The target, an SbsA Ig-like domain-containing protein from Spirochaetota: MPAVAVSPAENTTVSYKSKVILTFTEPMNSGSIESSFSLKDNLGNLITGVLSFDSEKKIFTFTPSSLTAEKTYTAKIVKEAKDLNGNMLASDKTWTFTTDSTSNIYGDPEAVFGITRYGN

The starting design, a 64-residue helical minibinder: DSFLANLNSDPNVLLIAEIAFEEIEDARENGGDPRPVVENFIEIAKFAGFEELVEFLEEYLKSL

Structure prediction before any mutation:
């Protein structure tokens, strides 16, 4: 039976540029994840975006087209999400996160963290 | 042990690490506490089986 860990964490505040990450304990049927996952704003409107996944189909990334700062969003993956053998999650998972304002200014995060980031 | 060398050997580790660092950076920029974010990504890395990333994040958490 598959299990999932999610990002952003329940009730956290993150950047309006944040992505939603679903990490499963085993490979999943990607079509079932597409049909089972949703992101909604506080009015119940679906947020559009792109769902991508790794080659093993264990890590799924939903990249919203856009999010608004200082808003609460509800993410959901319904239990009908299936692994490659047709096994489902134990239950639906629903969680919320809040986006922050982009007005905050901080120093160079890479210098502060001492961490080299990969990415474009 | 080179964390960066392990990122190069597994593109999935790189993906999770890149997202983790973005969310940690965002928490710090907002004056928030990055520790819950780090703890969440430790769980994610454990689910994915990325043991060296788990070790890195656990050490990073201790430094906070």
């Amino acid at each position: 039976m598959p299990a999932v860990a999610v990002s952003p964490a329940e009730n956290t505040t993150v950047s309006y540029k944040s992505k939603v990450i679903l990490t499963f304990t085993e490979p999943m049927n990607s079509g079932s994840i597409e049909s089972s996952f949703s992101l909604k704003d506080n009015l119940g409107n679906l947020i559009t975006g792109v769902l991508s996944f790794d080659s093993e189909k264990k890590i799924f990334t939903f990249t919203p087209s856009s999010l608004t700062a200082e808003k609460t969003y509800t993410a959901k993956i319904v239990k009908e999400a299936k692994d490659l053998n047709g096994n489902m999650l134990a239950s639906d998972k629903t969680w919320t996160f809040t986006t922050d304002s982009t007005s905050n200014i901080y120093g160079d995060p890479e210098a502060v963290f001492g961490i080299t980031r990969y990415g474009n | 042990d080179s964390f960066l060398a392990n990122l190069n050997s597994d593109p999935n580790v790189l993906l999770i690490a890149e997202i983790a660092f973005e969310e940690i950076e965002d928490a710090r920029e907002n004056g928030g506490d990055p520790r819950p974010v780090v703890e969440n990504f430790i769980e994610i890395a454990k689910f994915a089986g990325f043991e060296e990333l788990v070790e890195f994040l656990e050490e990073y958490l201790k430094s906070l």

Binder helices 2 and 3 lay across the target's strands, around A5, S7, I21, T23 and I59, while helices 2 and 4 reached target F113 and I115. All structures and effects below are a model's predictions, plausible but never measured. Swaps are always in the binder, and each mutant was built on and compared with the incumbent, the best design so far.

## Mutant 1: N8D, R28K, N40A

Binder N8 had no lasting contact, R28 grazed target V112, and N40 hydrogen-bonded to the target's V6 backbone and touched A9. Due to these swaps, the predicted interaction was undermined. The model could not place the binder reliably. Alanine cannot make N40's side-chain hydrogen bond, which may have contributed.

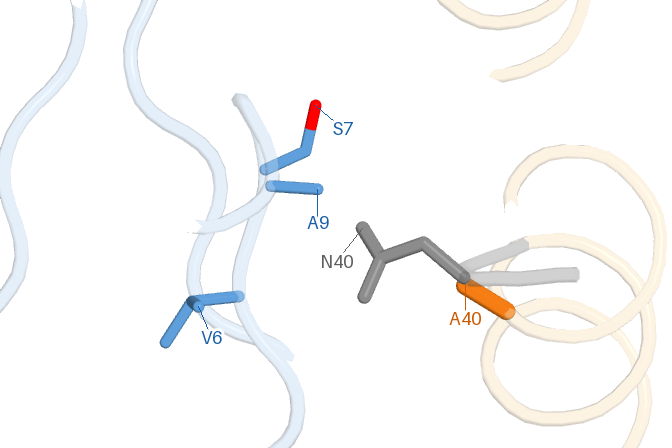
N40A near target V6, S7 and A9, with the old side chain gray, the new one orange and target residues blue. In every panel, a dashed line is a polar contact in that particular model; the description keeps to bonds found in a majority of the models.

## Mutant 2: I16L, E25H

I16 rested against target I59, and E25 against target F113. With I16L and E25H, predicted binding weakened. No dependable pose emerged, so neither swap could be singled out.

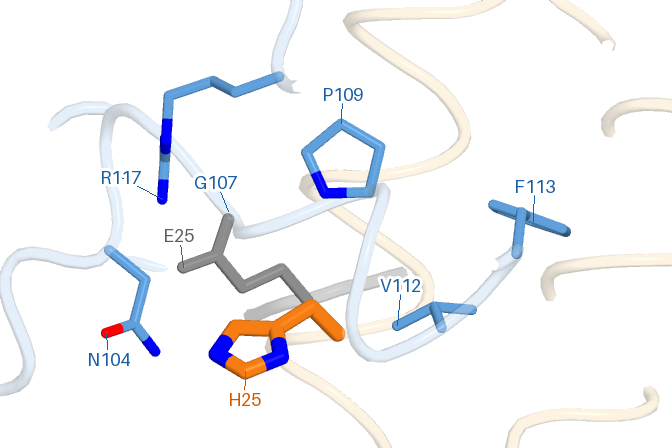
E25H near target P109, V112 and F113.

## Mutant 3: I19P, E23K, F47L

I19 touched target I21, E23 hydrogen-bonded to target S7, and F47 covered target A3, V4, A5 and T25. When these were tried, binding dropped sharply, per the model. The pose became uncertain. Proline lacks the backbone NH that a helix relies on, so damage to helix 2 was one plausible cause.

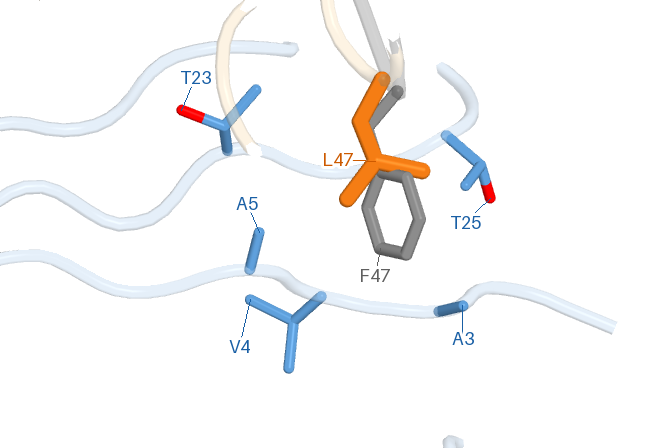
F47L beside target A3, V4, A5 and T25.

## Mutant 4: F47I

This swap replaced only the aromatic ring over the target's A3 to A5 stretch. It left the predicted interaction essentially undisturbed, and the starting design stayed the incumbent. Isoleucine traded target A3 and V4 for T23 and F24, while binder E22 picked up target N104, perhaps an even exchange.

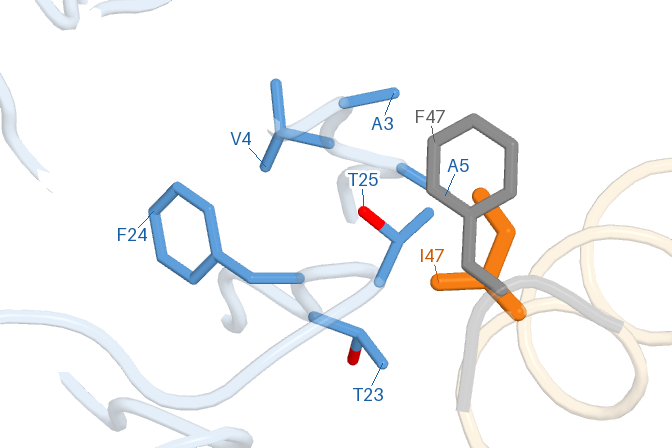
F47I among target A3, A5, T23 and F24.

## Mutant 5: E29R

E29, on helix 2, leaned on target Y106. With E29R, predicted binding improved greatly, giving a new incumbent. Arginine formed a salt bridge with target D100 and a hydrogen bond to target T102, and binder L7 met target P109. A long, positive side chain probably suited this acidic spot much better than another carboxylate.

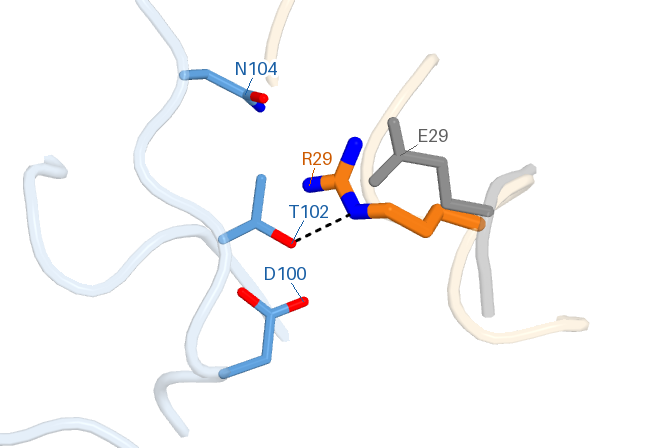
E29R near target D100 and T102, with the old binder laid onto the new pose.

## Mutant 6: E23R, R29L, F56N

E23 contacted target S7, P8 and V14, R29 held target D100 and T102, and F56 sat against target F113. Trying all three swaps sent modelled binding steeply down. No clear binding mode remained. Leucine cannot form the salt bridge, though the charge reversal and the lost ring could also have mattered.

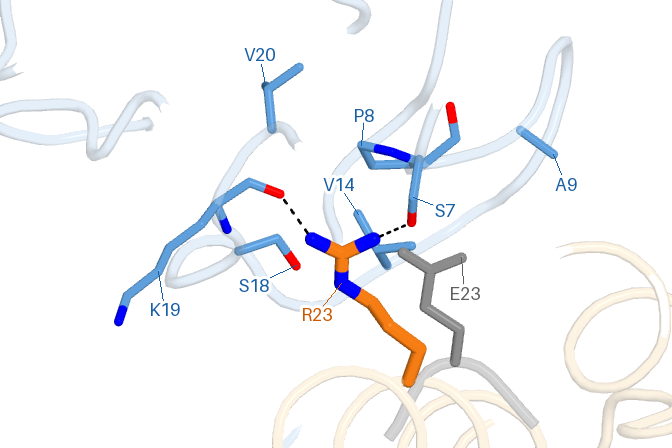
E23R near target S7, P8 and V14.

## Mutant 7: E22Y, I44Y, F47T

E22 touched target N104 and Y106. On helix 3, I44 and F47 shared target A5 and T23, and F47 made a backbone hydrogen bond with target K58. Due to these swaps, the computed interaction was badly undermined. The placement was unreliable; crowding at 44 and lost hydrophobic surface at 47 were possible reasons.

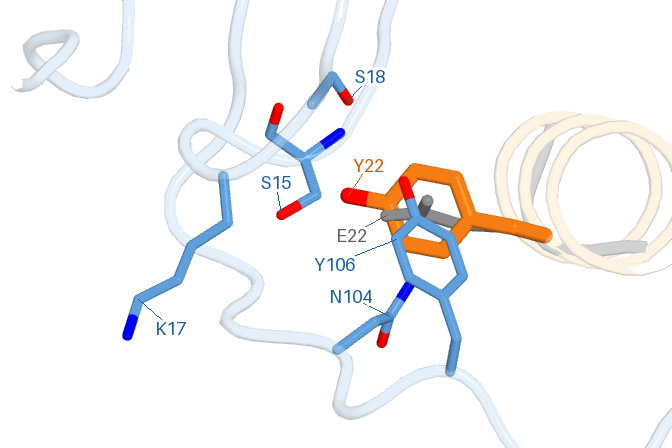
E22Y near target N104 and Y106, with the mutant laid onto the earlier pose.

## Mutant 8: D1S, E43L

D1, at the N-terminus, had no regular partner, while E43 on helix 3 lay against target A5. With both swaps, predicted binding improved, and this became the incumbent. L43 kept the A5 contact and S1 brushed target Y118 and G119. Binder A48 gained target I59, while L7 left target P109. Leucine plausibly suited alanine's methyl group better than glutamate had, but neither swap was tested alone.

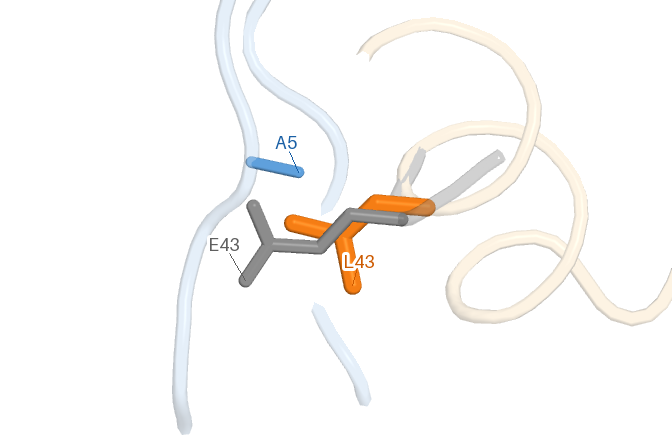
E43L beside target A5.

## Mutant 9: E22D, F47I

E22 now touched target I105, and F47 still covered its patch around target A5. The pair was tried, and binding fell heavily, per the model. D22 hydrogen-bonded to the backbone of target Y106 and G107, but I47 lost target A3, V4 and K58, and A48 lost target I59. The losses along helix 3 may have outweighed the new bonds.

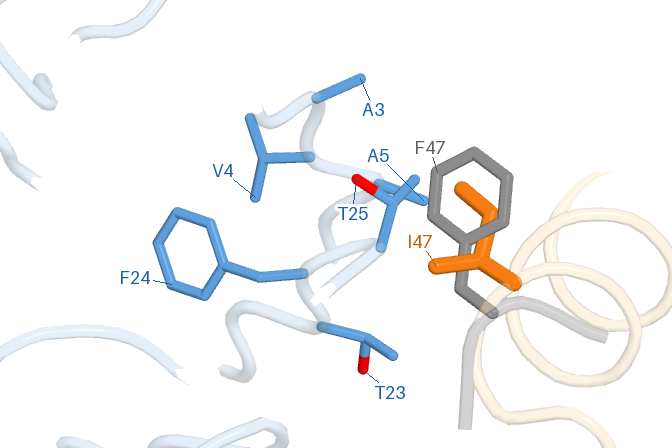
F47I near target A3, V4, T23 and F24.

## Mutant 10: E59D

Binder E59, on helix 4, made no persistent target contact. Shortening it left the predicted interaction about the same, and the swap was not kept. Aspartate also stayed clear of the target and preserved the charge, which likely explained the tie.

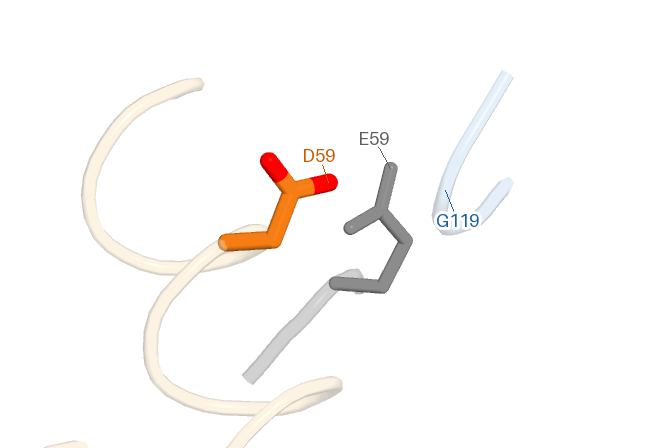
E59D with target G119.

## Mutant 11: L7M

L7, on helix 1, had no stable partner in the incumbent. With L7M, predicted binding held steady, and the incumbent stayed. Methionine only skimmed target P109, apparently too lightly to matter.

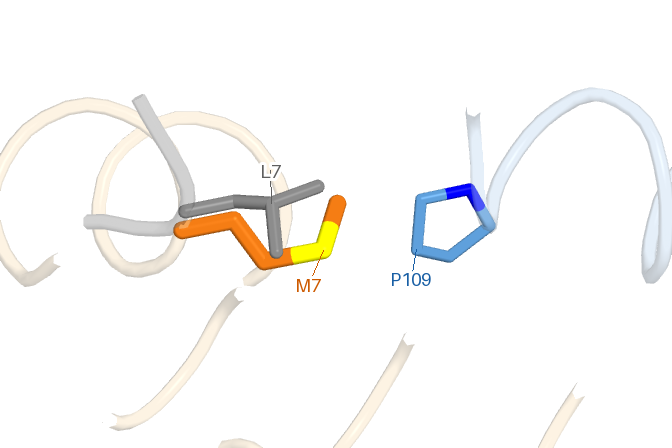
L7M near target P109.

## Mutant 12: F47I, E59D

F47 covered target A3, V4, A5 and T25, while E59 lay off the interface. Tried together, these swaps sharply lowered modelled binding. I47 kept the backbone bond with target K58 but again gave up A3 and V4. Since E59D alone was neutral, F47I was the likelier cause. The contacts did not explain why the starting design had tolerated it.

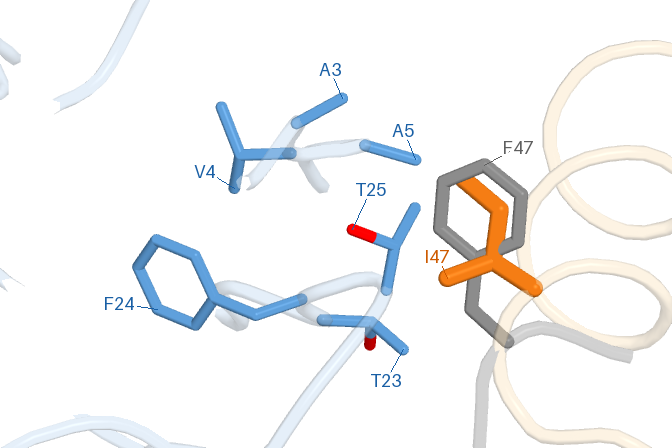
F47I beside target A3, V4, A5 and T23.

## Mutant 13: I16P, E18L

On helix 2, I16 lightly contacted target I21, T23 and I59, and E18 grazed target G107 and P109. Due to these swaps, the predicted interaction was severely undermined. L18 engaged target Y106 and G107, and other contacts appeared nearby, but binder D26 and N30 let go of target T13 to S15. Proline may have distorted the helix, displacing its far end.

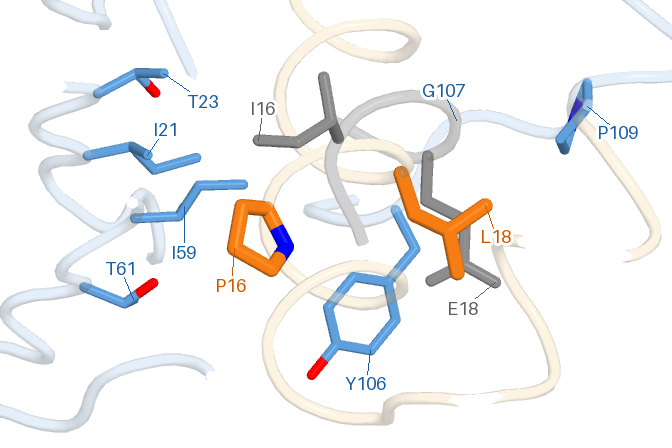
E18L and I16P near target I21, I59, Y106 and G107.

## Mutant 14: I16M, A48E

I16 sat loosely by target I59, and A48 fitted against that same residue. With these swaps, computed binding weakened greatly. The model found no convincing pose. A larger, charged residue at 48 was probably a poor neighbour for isoleucine, though I16M could have contributed.

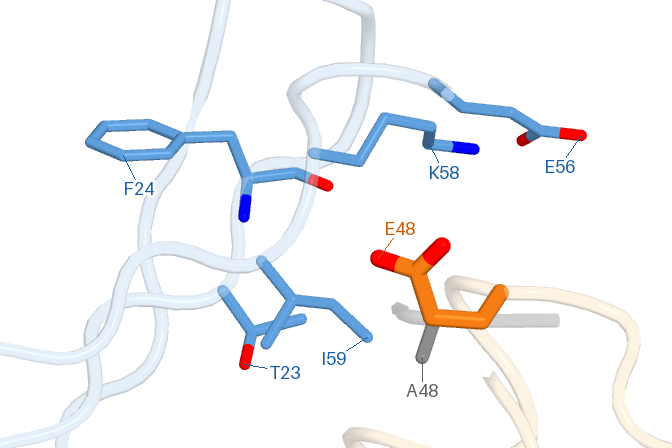
A48E near target E56, K58 and I59.

## Mutant 15: L4Q, E23Y

L4 touched target Y118, and E23 lay against target P8 and V14. When both swaps were tried, binding dropped steeply, per the model. Q4 shifted to target I115, and Y23 left target V14 for S18 and the K19 backbone. Binder N30 lost target T13, suggesting that helix 2 sat less snugly.

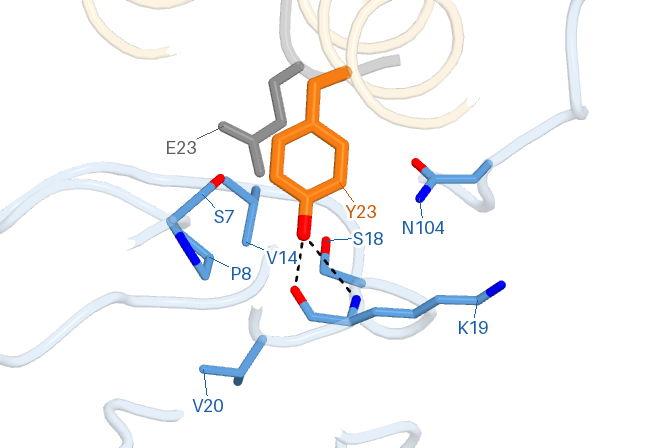
E23Y near target P8, V14, S18 and K19.

## Mutant 16: F3Y, E22D, D26A

F3 touched target Y118, and E22 target I105. D26 contacted target V14 and the S15 backbone, but sat near the like-charged target D100. Due to these swaps, the predicted interaction was reinforced, making this the incumbent. Y3 moved to target F113, D22 hydrogen-bonded to the target's Y106 backbone, and A26 brushed target T13 and V14. R29's salt bridge to target D100, which had lapsed, returned. Relief of charge repulsion was a plausible reason, although the swaps shared the credit.

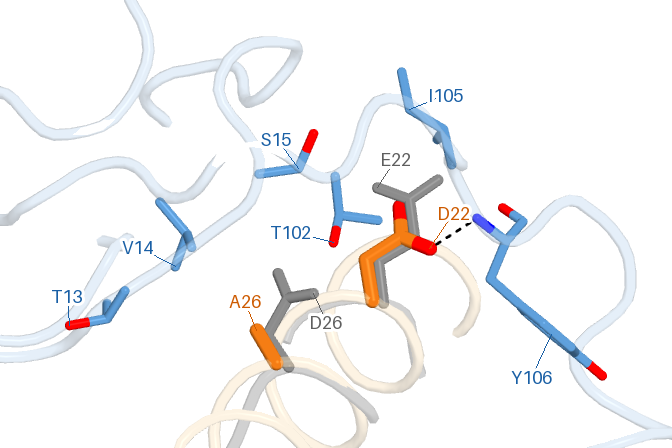
E22D and D26A near target V14, S15, I105 and Y106.

## Mutant 17: R29K

R29 paired with target D100 and hydrogen-bonded to target T102. With R29K, predicted binding weakened, so arginine stayed. Lysine lost both bonds and just reached T102. Positive charge alone seemed insufficient without arginine's longer reach and extra hydrogen-bond donors.

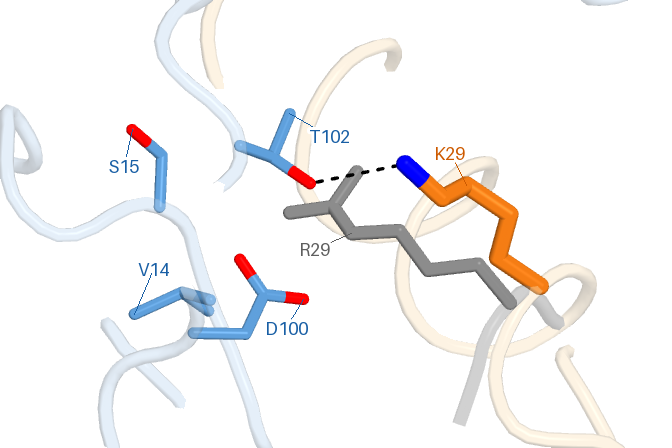
R29K near target D100 and T102.

## What the predictions favor

The best design was mutant 16, carrying D1S, F3Y, E22D, D26A, E29R and E43L. It had a confidently modelled interface and was predicted to bind far better than the start.

Its sequence: SSYLANLNSDPNVLLIAEIAFDEIEAARRNGGDPRPVVENFILIAKFAGFEELVEFLEEYLKSL

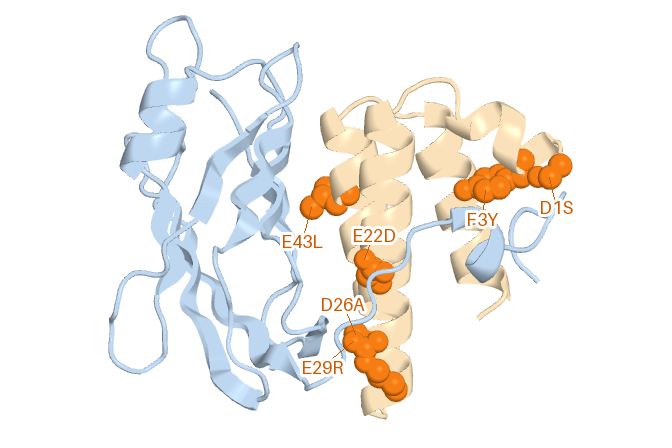
The whole final complex, with the target pale blue, the binder pale orange and side chains that differ from the start as orange spheres.

The clearest preference was arginine at binder position 29, facing target D100 and T102, where it beat both glutamate and lysine. The predictions also favored a hydrophobic face on helix 3: L43, I44 and an aromatic F47 around target A5, with a small A48 against target I59.

Polar contacts came from binder D22, E23, N30 and N40, which hydrogen-bonded to target Y106, S7, D100 and V6, respectively. The binder's aromatic Y3, F21, F56 and Y60 gathered around target F113. None of these was tested alone, so their individual worth is less certain.

The predictions argue for avoiding extra acidic residues at 26 and 29 near target D100, proline in helix 2, bulk or charge at 48, and loss of the ring at 47, though much of that evidence came from combined swaps.